# Design review: a helical minibinder against an EthD domain-containing protein

The target was an EthD domain-containing protein from Bordetella genomosp. 8, and the binder a 79-residue helical minibinder. All structures and outcomes here are computed, not measured, and experiments could show different binding effects from these model predictions.

Target sequence: MEVPMVKHISLIHRHPGESVADFRAYWLDVHSQLVKGVLPGLRKYVANFPVDVSHAEPLASGRQLSCDAIVELHFDSLDALKAAIRSPGWQSEKRKASSARLIDLSLNQYMIADEVPIALDA

Starting design: SDPLKDALQDLIDIMRNQIEELKDLGVSDADIKRLEAQLRKIEALAKTFKDDPASMREYVKAVRELRETYDELEERLRR

Predicted starting complex, target first:
Amino acid sequence: MEVPMVKHISLIHRHPGESVADFRAYWLDVHSQLVKGVLPGLRKYVANFPVDVSHAEPLASGRQLSCDAIVELHFDSLDALKAAIRSPGWQSEKRKASSARLIDLSLNQYMIADEVPIALDA
Amino acid sequence: SDPLKDALQDLIDIMRNQIEELKDLGVSDADIKRLEAQLRKIEALAKTFKDDPASMREYVKAVRELRETYDELEERLRR
């Protein structure tokens, strides 16, 4: 069984004035179902929401990310990812409208990552 | 044409297909009837949808309720 090797990672921001609760609910209850229906070859789909650590001592060096969430879309290969992104469903105006409703696209940042698991000792 | 409203309508078709899948797997008529009633509420909300926060919250809440029912029934089928 092959592990997915390539991911599309997006650092996304909600629109000004939208609550975190409304942003999260639209994504998890509505938008995600549309995405699953139009992204062929999708192997894993993860939403990462910030945990409130405002009262904790620093847990790492550097600055915390300012995005509202990180999206992961996993594929078997770069070619599979490219095919999914180019698909008619993903390129449809309906999918684009849902993404634009969820995400302030003017702030969106993304990376295409090669996933390399590092084994932990047994 | 309003592509966001159209996307919300497409979700109704997705949920209808999911209900048919549970029906095909032998979920009880009473449970299917509950899911279908939830879907009719979502259909009504989509039909009158205005692009404002209150209208969206009502739609999303109704979808979440159906998803919760669906997940409960799907879990029971696995056991």

The starting design sat on helical parts of the target, touching residues from D22 to L34 and from E93 to R101. Two binder helices did the work. On helix 1, P3 and L4 lay against target A97, with P3 also touching E93 and L4 touching R101. D6, A7 and D10 gathered around target K94, where D10 formed a salt bridge, and L11 covered V30 and Q33. On helix 3, M56 touched Y26 and R101, Y59 touched V30, and V60 nestled among A25, Y26, D29 and V30. Two binder arginines held target acids by salt bridges: R57 to D22, and R64 to D29. This was the first working design.

## Mutant 1: L4M and R57N

The substitutions L4M (helix 1) and R57N (helix 3) left computed binding about where it was, so the working design stayed unchanged. M4 kept L4's contacts with target A97 and R101 and added S98. N57 exchanged the salt bridge to D22 for a hydrogen bond, and the binder's V63 gained contact with D29. Methionine is another flexible, greasy side chain, which probably explains why position 4 took it easily.

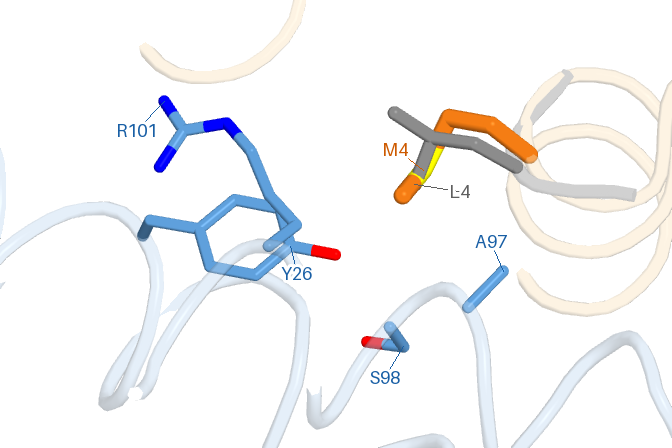
Close-up of L4M beside target residues Y26, A97, S98 and R101, with the old side chain in gray, the new one in orange and the target in blue. Each close-up shows one of several predicted models, with close polar atoms joined by dashes; the text counts only contacts that most of the models share.

## Mutant 2: Q18P and M56K

With Q18P (helix 1) and M56K (helix 3), predicted affinity was far lower, and neither was kept. Q18 had only grazed target Q33, while M56 had rested against Y26 and R101. The model no longer settled on a dependable pose, so the new contacts cannot be read. Lysine would have brought a positive charge towards positive R101, and proline fits poorly inside a helix; either could have contributed.

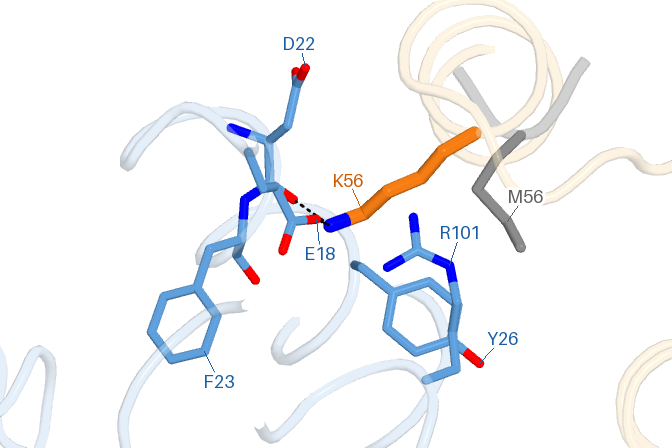
Close-up of M56K, with target residues E18, D22, F23, Y26 and R101.

## Mutant 3: R57M and R67V

R57M and R67V, both on helix 3, underperformed the working design by a wide margin in silico, and it was retained. M57 lost the salt bridge to target D22 and made no lasting contact in its place. Residue 67 had only a faint touch on Q33, before and after. Methionine cannot pair with an acid, but N57 had also given up the salt bridge at no clear cost, so the contacts do not fully explain so large a drop.

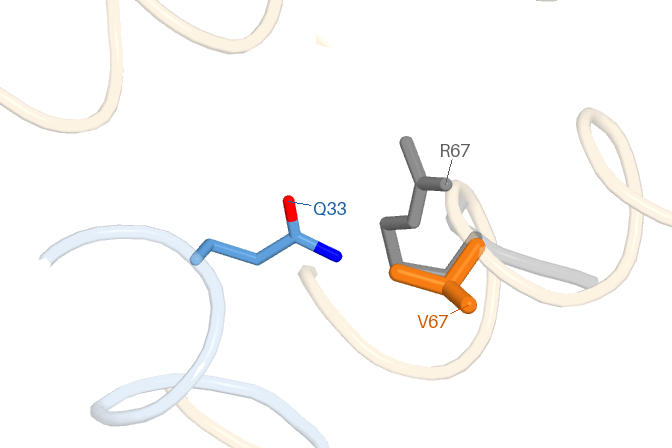
Close-up of R67V, with target residue Q33.

## Mutant 4: P3M and M56V

P3M (helix 1) and M56V (helix 3) took computed binding down, and the working design stood. M3 still touched target E93 but let go of A97. V56 still touched R101 but no longer Y26, while the binder's L4 picked up S98. Valine is shorter than methionine, which may be why Y26 was left uncovered; the two substitutions cannot be separated here.

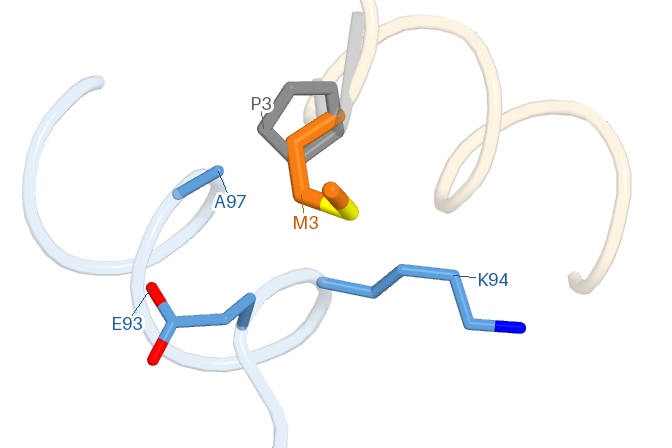
Close-up of P3M, with target residues E93, K94 and A97.

## Mutant 5: L8W and L11A

For L8W and L11A, both on helix 1, predicted affinity was far lower, and neither was carried forward. L8 had merely brushed target V30, whereas L11 had covered V30 and Q33. No trustworthy pose came out, so the damage cannot be traced to particular contacts. Tryptophan is much bulkier than leucine and alanine much smaller, so one may have crowded the helix while the other left a gap.

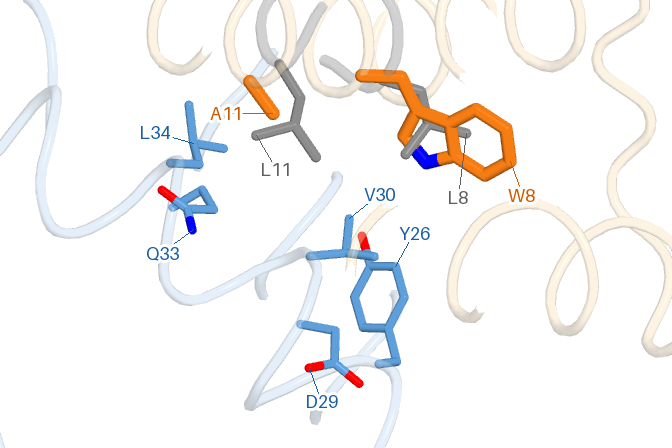
Close-up of L11A and L8W, with target residues Y26, D29, V30, Q33 and L34.

## Mutant 6: L11N and E20K

L11N and E20K, again on helix 1, underperformed in silico, and the working design was kept. The N11 side chain made a hydrogen bond to the backbone of target D29 and still touched V30, but it gave up Q33. Residue 20 had no steady contact with the target either way. Elsewhere, I14 gained Q33 and V63 gained D29, while L4 lost A97 and V60 lost V30. Asparagine is polar and probably a poorer partner for greasy V30 than leucine was.

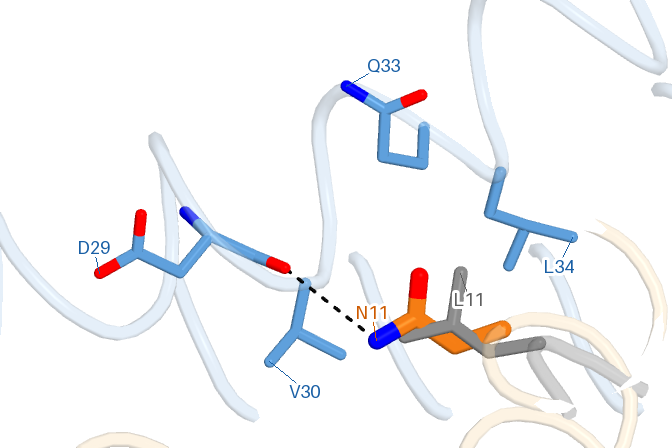
Close-up of L11N, with target residues D29, V30, Q33 and L34.

## Mutant 7: L11I and R57L

L11I (helix 1) and R57L (helix 3) together made no clear difference to computed binding, and the working design did not change. I11 held on to target V30 and Q33 and added L34. L57 lost the salt bridge and only skimmed D22, while V63 gained D29. Isoleucine is as large and greasy as leucine, which suits this patch. With two changes at once, a gain at one position could have hidden a loss at the other.

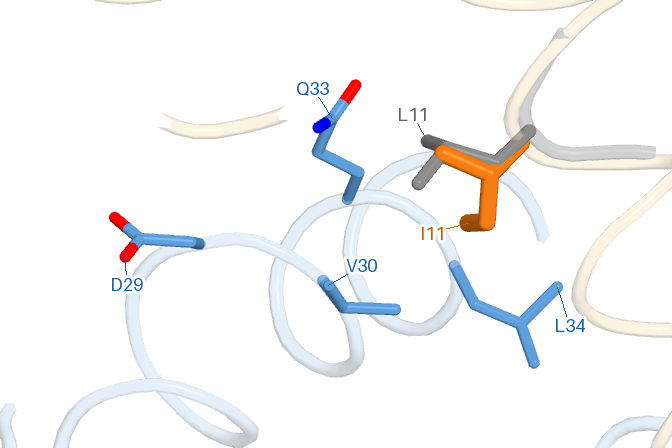
Close-up of L11I, with target residues D29, V30, Q33 and L34.

## Mutant 8: M15N and Y59F

M15N (helix 1) and Y59F (helix 3) outperformed the working design in silico, and both were carried forward. M15 had made no steady contact with the target; N15 formed a hydrogen bond to Q33. F59 stayed against V30, as Y59 had. A polar side chain is a natural match for polar Q33, and phenylalanine keeps the aromatic ring without the hydroxyl, but the pair does not show which change mattered more.

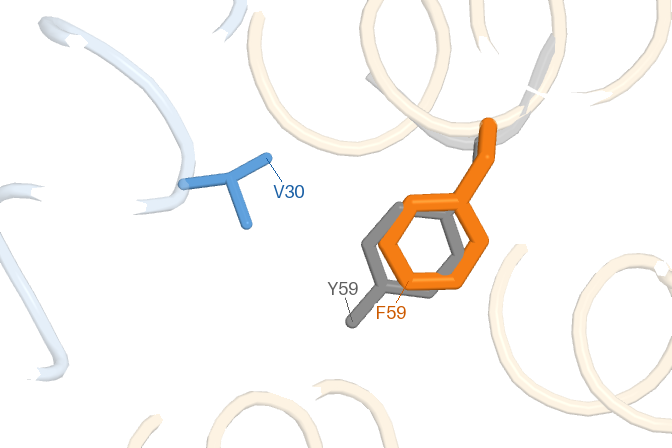
Close-up of Y59F, with target residue V30.

## Mutant 9: A7Y and V60E

After A7Y (helix 1) and V60E (helix 3), computed binding went down sharply, and the working design, now with N15 and F59, was retained. A7 had been a small residue against target K94, and V60 had filled the space by A25, Y26 and V30. The model gave no reliable pose to compare. Glutamate would have put a charge into a largely greasy pocket, and tyrosine is far bigger than alanine, so both are plausible culprits.

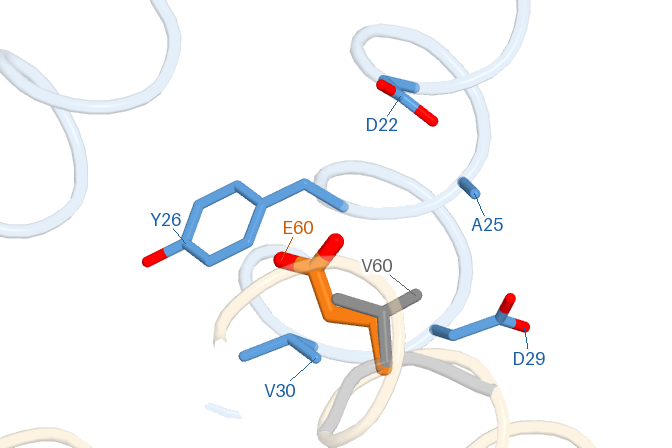
Close-up of V60E laid onto the earlier design's pose, with target residues D22, A25, Y26, D29 and V30.

## Mutant 10: L4F and L11R

Predicted affinity was essentially level with L4F and L11R, both on helix 1, and neither was adopted. F4 kept target A97 and R101 and reached Y26 and S98 as well. R11 kept V30 and Q33, and its side chain added a hydrogen bond to the backbone of D29. I14 also gained Q33, but N15 lost its hydrogen bond to Q33 and V63 lost V30. These gains and losses may have cancelled out.

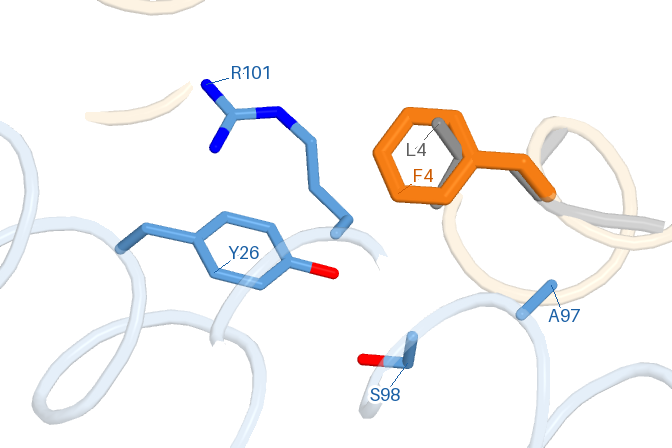
Close-up of L4F, with target residues Y26, A97, S98 and R101.

## Mutant 11: L11Q and R64K

L11Q (helix 1) and R64K (helix 3) lowered computed binding, so the working design remained. Q11 still touched target V30 and Q33. K64 still touched D29 but without the salt bridge, though R67 formed one with D29 instead. I14 gained Q33, and N15 lost its hydrogen bond there. Glutamine's polar end is probably a weaker match for V30 than leucine, but the contact changes are mixed and do not settle the cause.

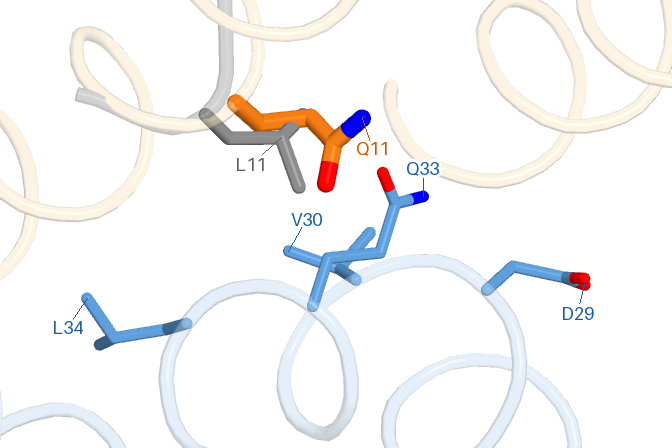
Close-up of L11Q, with target residues D29, V30, Q33 and L34.

## Mutant 12: L11V and M56E

L11V (helix 1) and M56E (helix 3) together raised predicted affinity, and both joined the working design. V11 touched target Q33 but no longer V30. E56 gave up M56's contact with Y26 and formed a salt bridge with R101. The opposite charges make that exchange easy to rationalize, and it is likely, though not proven, that E56 outweighed the smaller contact at position 11.

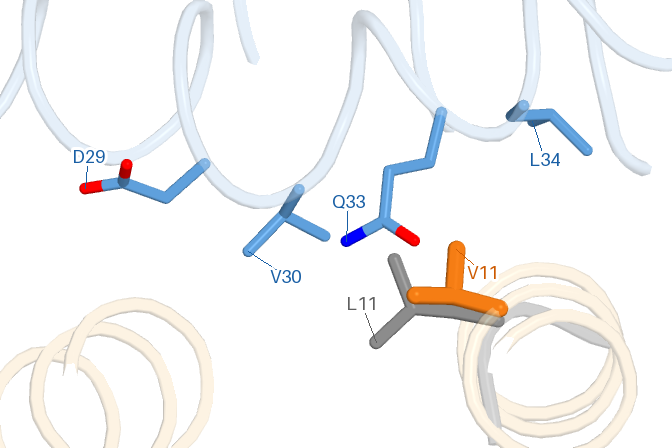
Close-up of L11V, with target residues D29, V30, Q33 and L34.

## Mutant 13: R57K and F59Y

R57K and F59Y, both on helix 3, underperformed the working design, which now carried V11, N15, E56 and F59. K57 preserved both the contact and the salt bridge with target D22, and Y59 still touched V30. V11 moved from Q33 to L34, I14 gained Q33, and R67 gained D29. The direct contacts therefore do not explain the drop. The hydroxyl restored by tyrosine may have been unwelcome beside greasy V30.

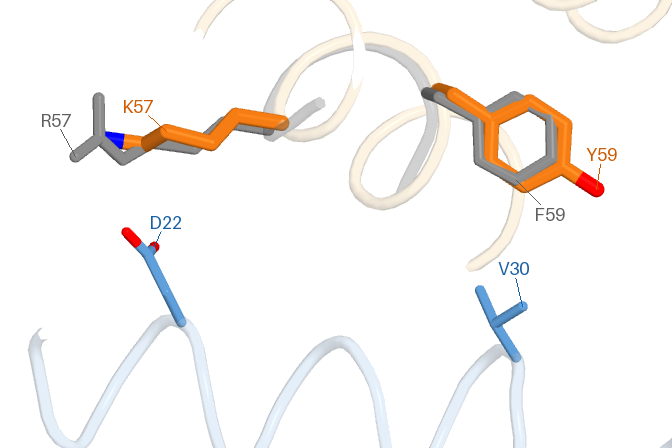
Close-up of R57K and F59Y, with target residues D22 and V30.

## Mutant 14: D6T and L8P

With D6T and L8P on helix 1, computed binding went far down, and the working design was unchanged. D6 had sat against target K94, and L8 had only grazed Y26 and V30. No dependable pose emerged. Threonine lacks the negative charge that suits K94, and proline is poorly tolerated within helices, so either might have done harm.

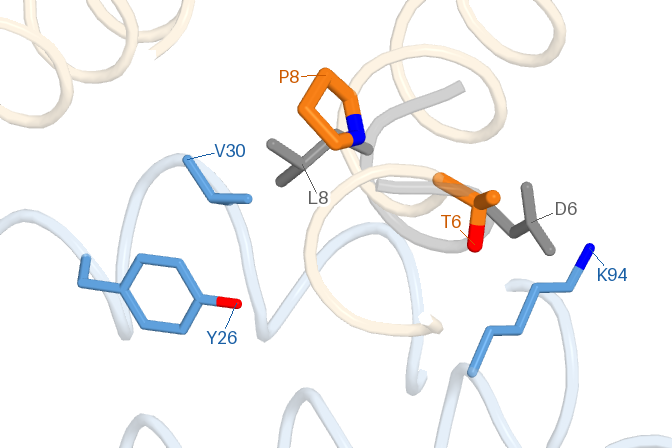
Close-up of D6T and L8P, with target residues Y26, V30 and K94.

## Mutant 15: L4I and D10H

Predicted affinity was far lower with L4I and D10H, both on helix 1, and neither was kept. L4 had covered target A97, S98 and R101, while D10 had held K94 by a salt bridge. The model offered no firm pose for the mutant. Histidine cannot supply aspartate's negative charge, so losing the pairing with K94 is a likely factor, although L4I was not tested apart from it.

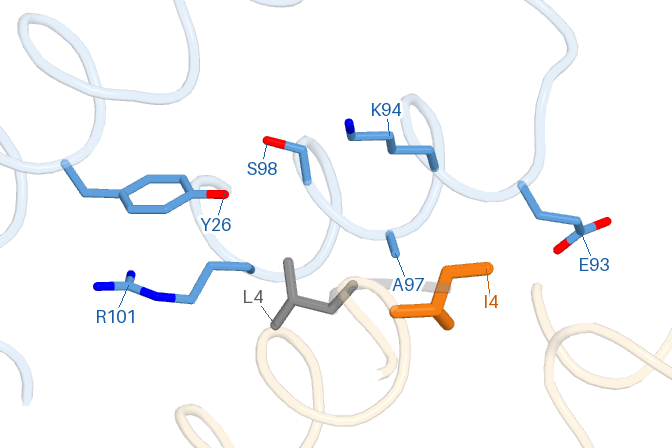
Close-up of L4I, with target residues Y26, E93, K94, A97, S98 and R101.

## Mutant 16: V11N and N15M

V11N and N15M, both on helix 1, fell far short of the working design in silico, and it was retained. The N11 side chain made a hydrogen bond to the backbone of target V30 and touched V30, but lost Q33. M15 lost the hydrogen bond to Q33 and found no steady contact, and V63 came away from V30. Methionine cannot replace asparagine's polar pairing with Q33, which probably cost something.

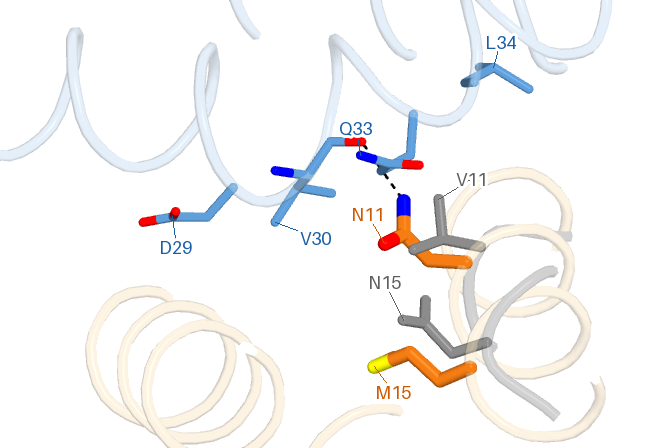
Close-up of V11N and N15M, with target residues D29, V30, Q33 and L34.

## Mutant 17: L8Q and V63A

L8Q (helix 1) and V63A (helix 3) sent computed binding down by a large margin, and the working design held. Q8 lost even L8's faint touch on target Y26 and V30. A63 only grazed D29, V30 and Q33, where V63 had sat firmly against D29 and V30. New contacts appeared from D10 to L34, E56 to Y26 and V60 to D29, without rescuing the prediction. Alanine is probably too small to fill valine's place.

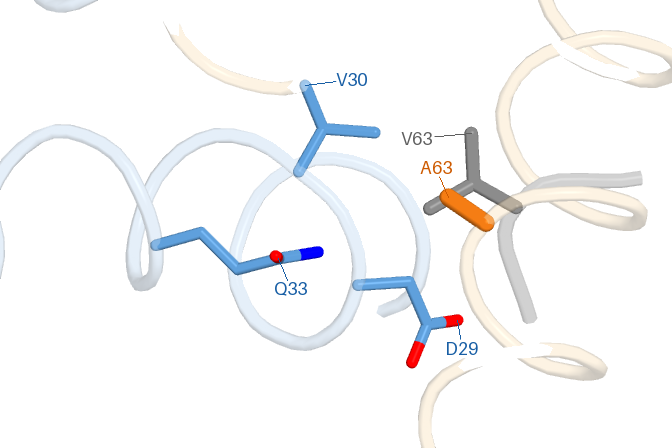
Close-up of V63A, with target residues D29, V30 and Q33.

## Mutant 18: V63L and R64M

V63L and R64M, neighbors on helix 3, gave lower predicted affinity, and neither was carried forward. L63 made only glancing contact with target D29, V30 and Q33, despite being larger than valine. M64 still touched D29, as R64 had. Methionine has no positive charge to offer that acid, which may have added to the loss.

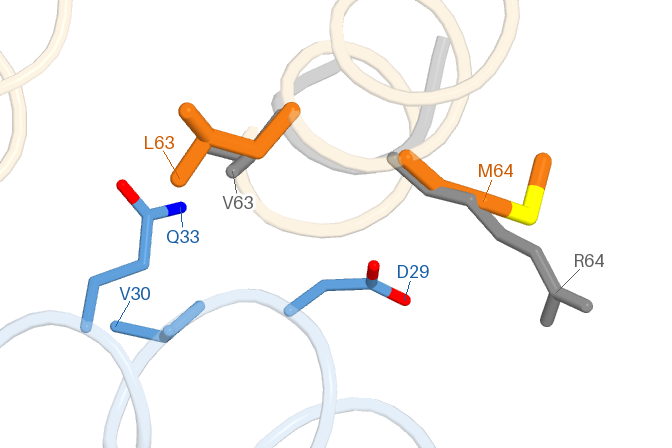
Close-up of V63L and R64M, with target residues D29, V30 and Q33.

## The final design

The best design overall was the one from mutant 12, which differed from the start by L11V, M15N, M56E and Y59F. Its predicted affinity was far higher than the starting design's, and its modelled interface was confident.

Final design: SDPLKDALQDVIDINRNQIEELKDLGVSDADIKRLEAQLRKIEALAKTFKDDPASEREFVKAVRELRETYDELEERLRR

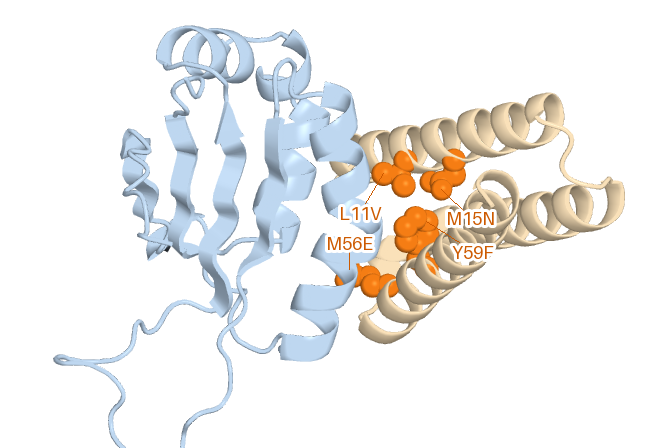
The whole final complex, with the target in pale blue, the binder in pale orange and the side chains that differ from the start as orange spheres.

## What this target wants from a binder

The predictions favor a two-helix grip that matches charge at the edges and stays greasy in the middle. Around target K94, they favor acids at binder positions 6 and 10 and a small residue at 7; replacements there did badly, though always alongside another change. Near R101, glutamate at 56 is favored, while lysine and valine fared worse in their pairs.

Against A25, Y26 and V30, the advice is to keep valine at 60 and avoid a charge there. Phenylalanine at 59 is favored over tyrosine, since the pairs containing each switch moved in opposite directions. Valine at 63 did better than alanine or leucine. At position 4, leucine, methionine and phenylalanine all seemed workable; isoleucine appeared only in a failing pair.

Position 11 favors valine, with isoleucine and arginine tolerated in their pairs, and alanine, asparagine and glutamine best avoided. Asparagine at 15 suits target Q33. Arginine at 64 is the safer choice beside D29. At 57, arginine facing D22 is reasonable but not clearly essential, because pairs with asparagine or leucine there held level.

Finally, leucine at 8 deserves protection even though it hardly meets the target: tryptophan, proline and glutamine all came with large predicted losses, perhaps because it supports the binder itself. Proline within helix 1 is also best avoided beyond its place at position 3. Most of these lessons rest on paired substitutions, so testing them singly would be the natural next step.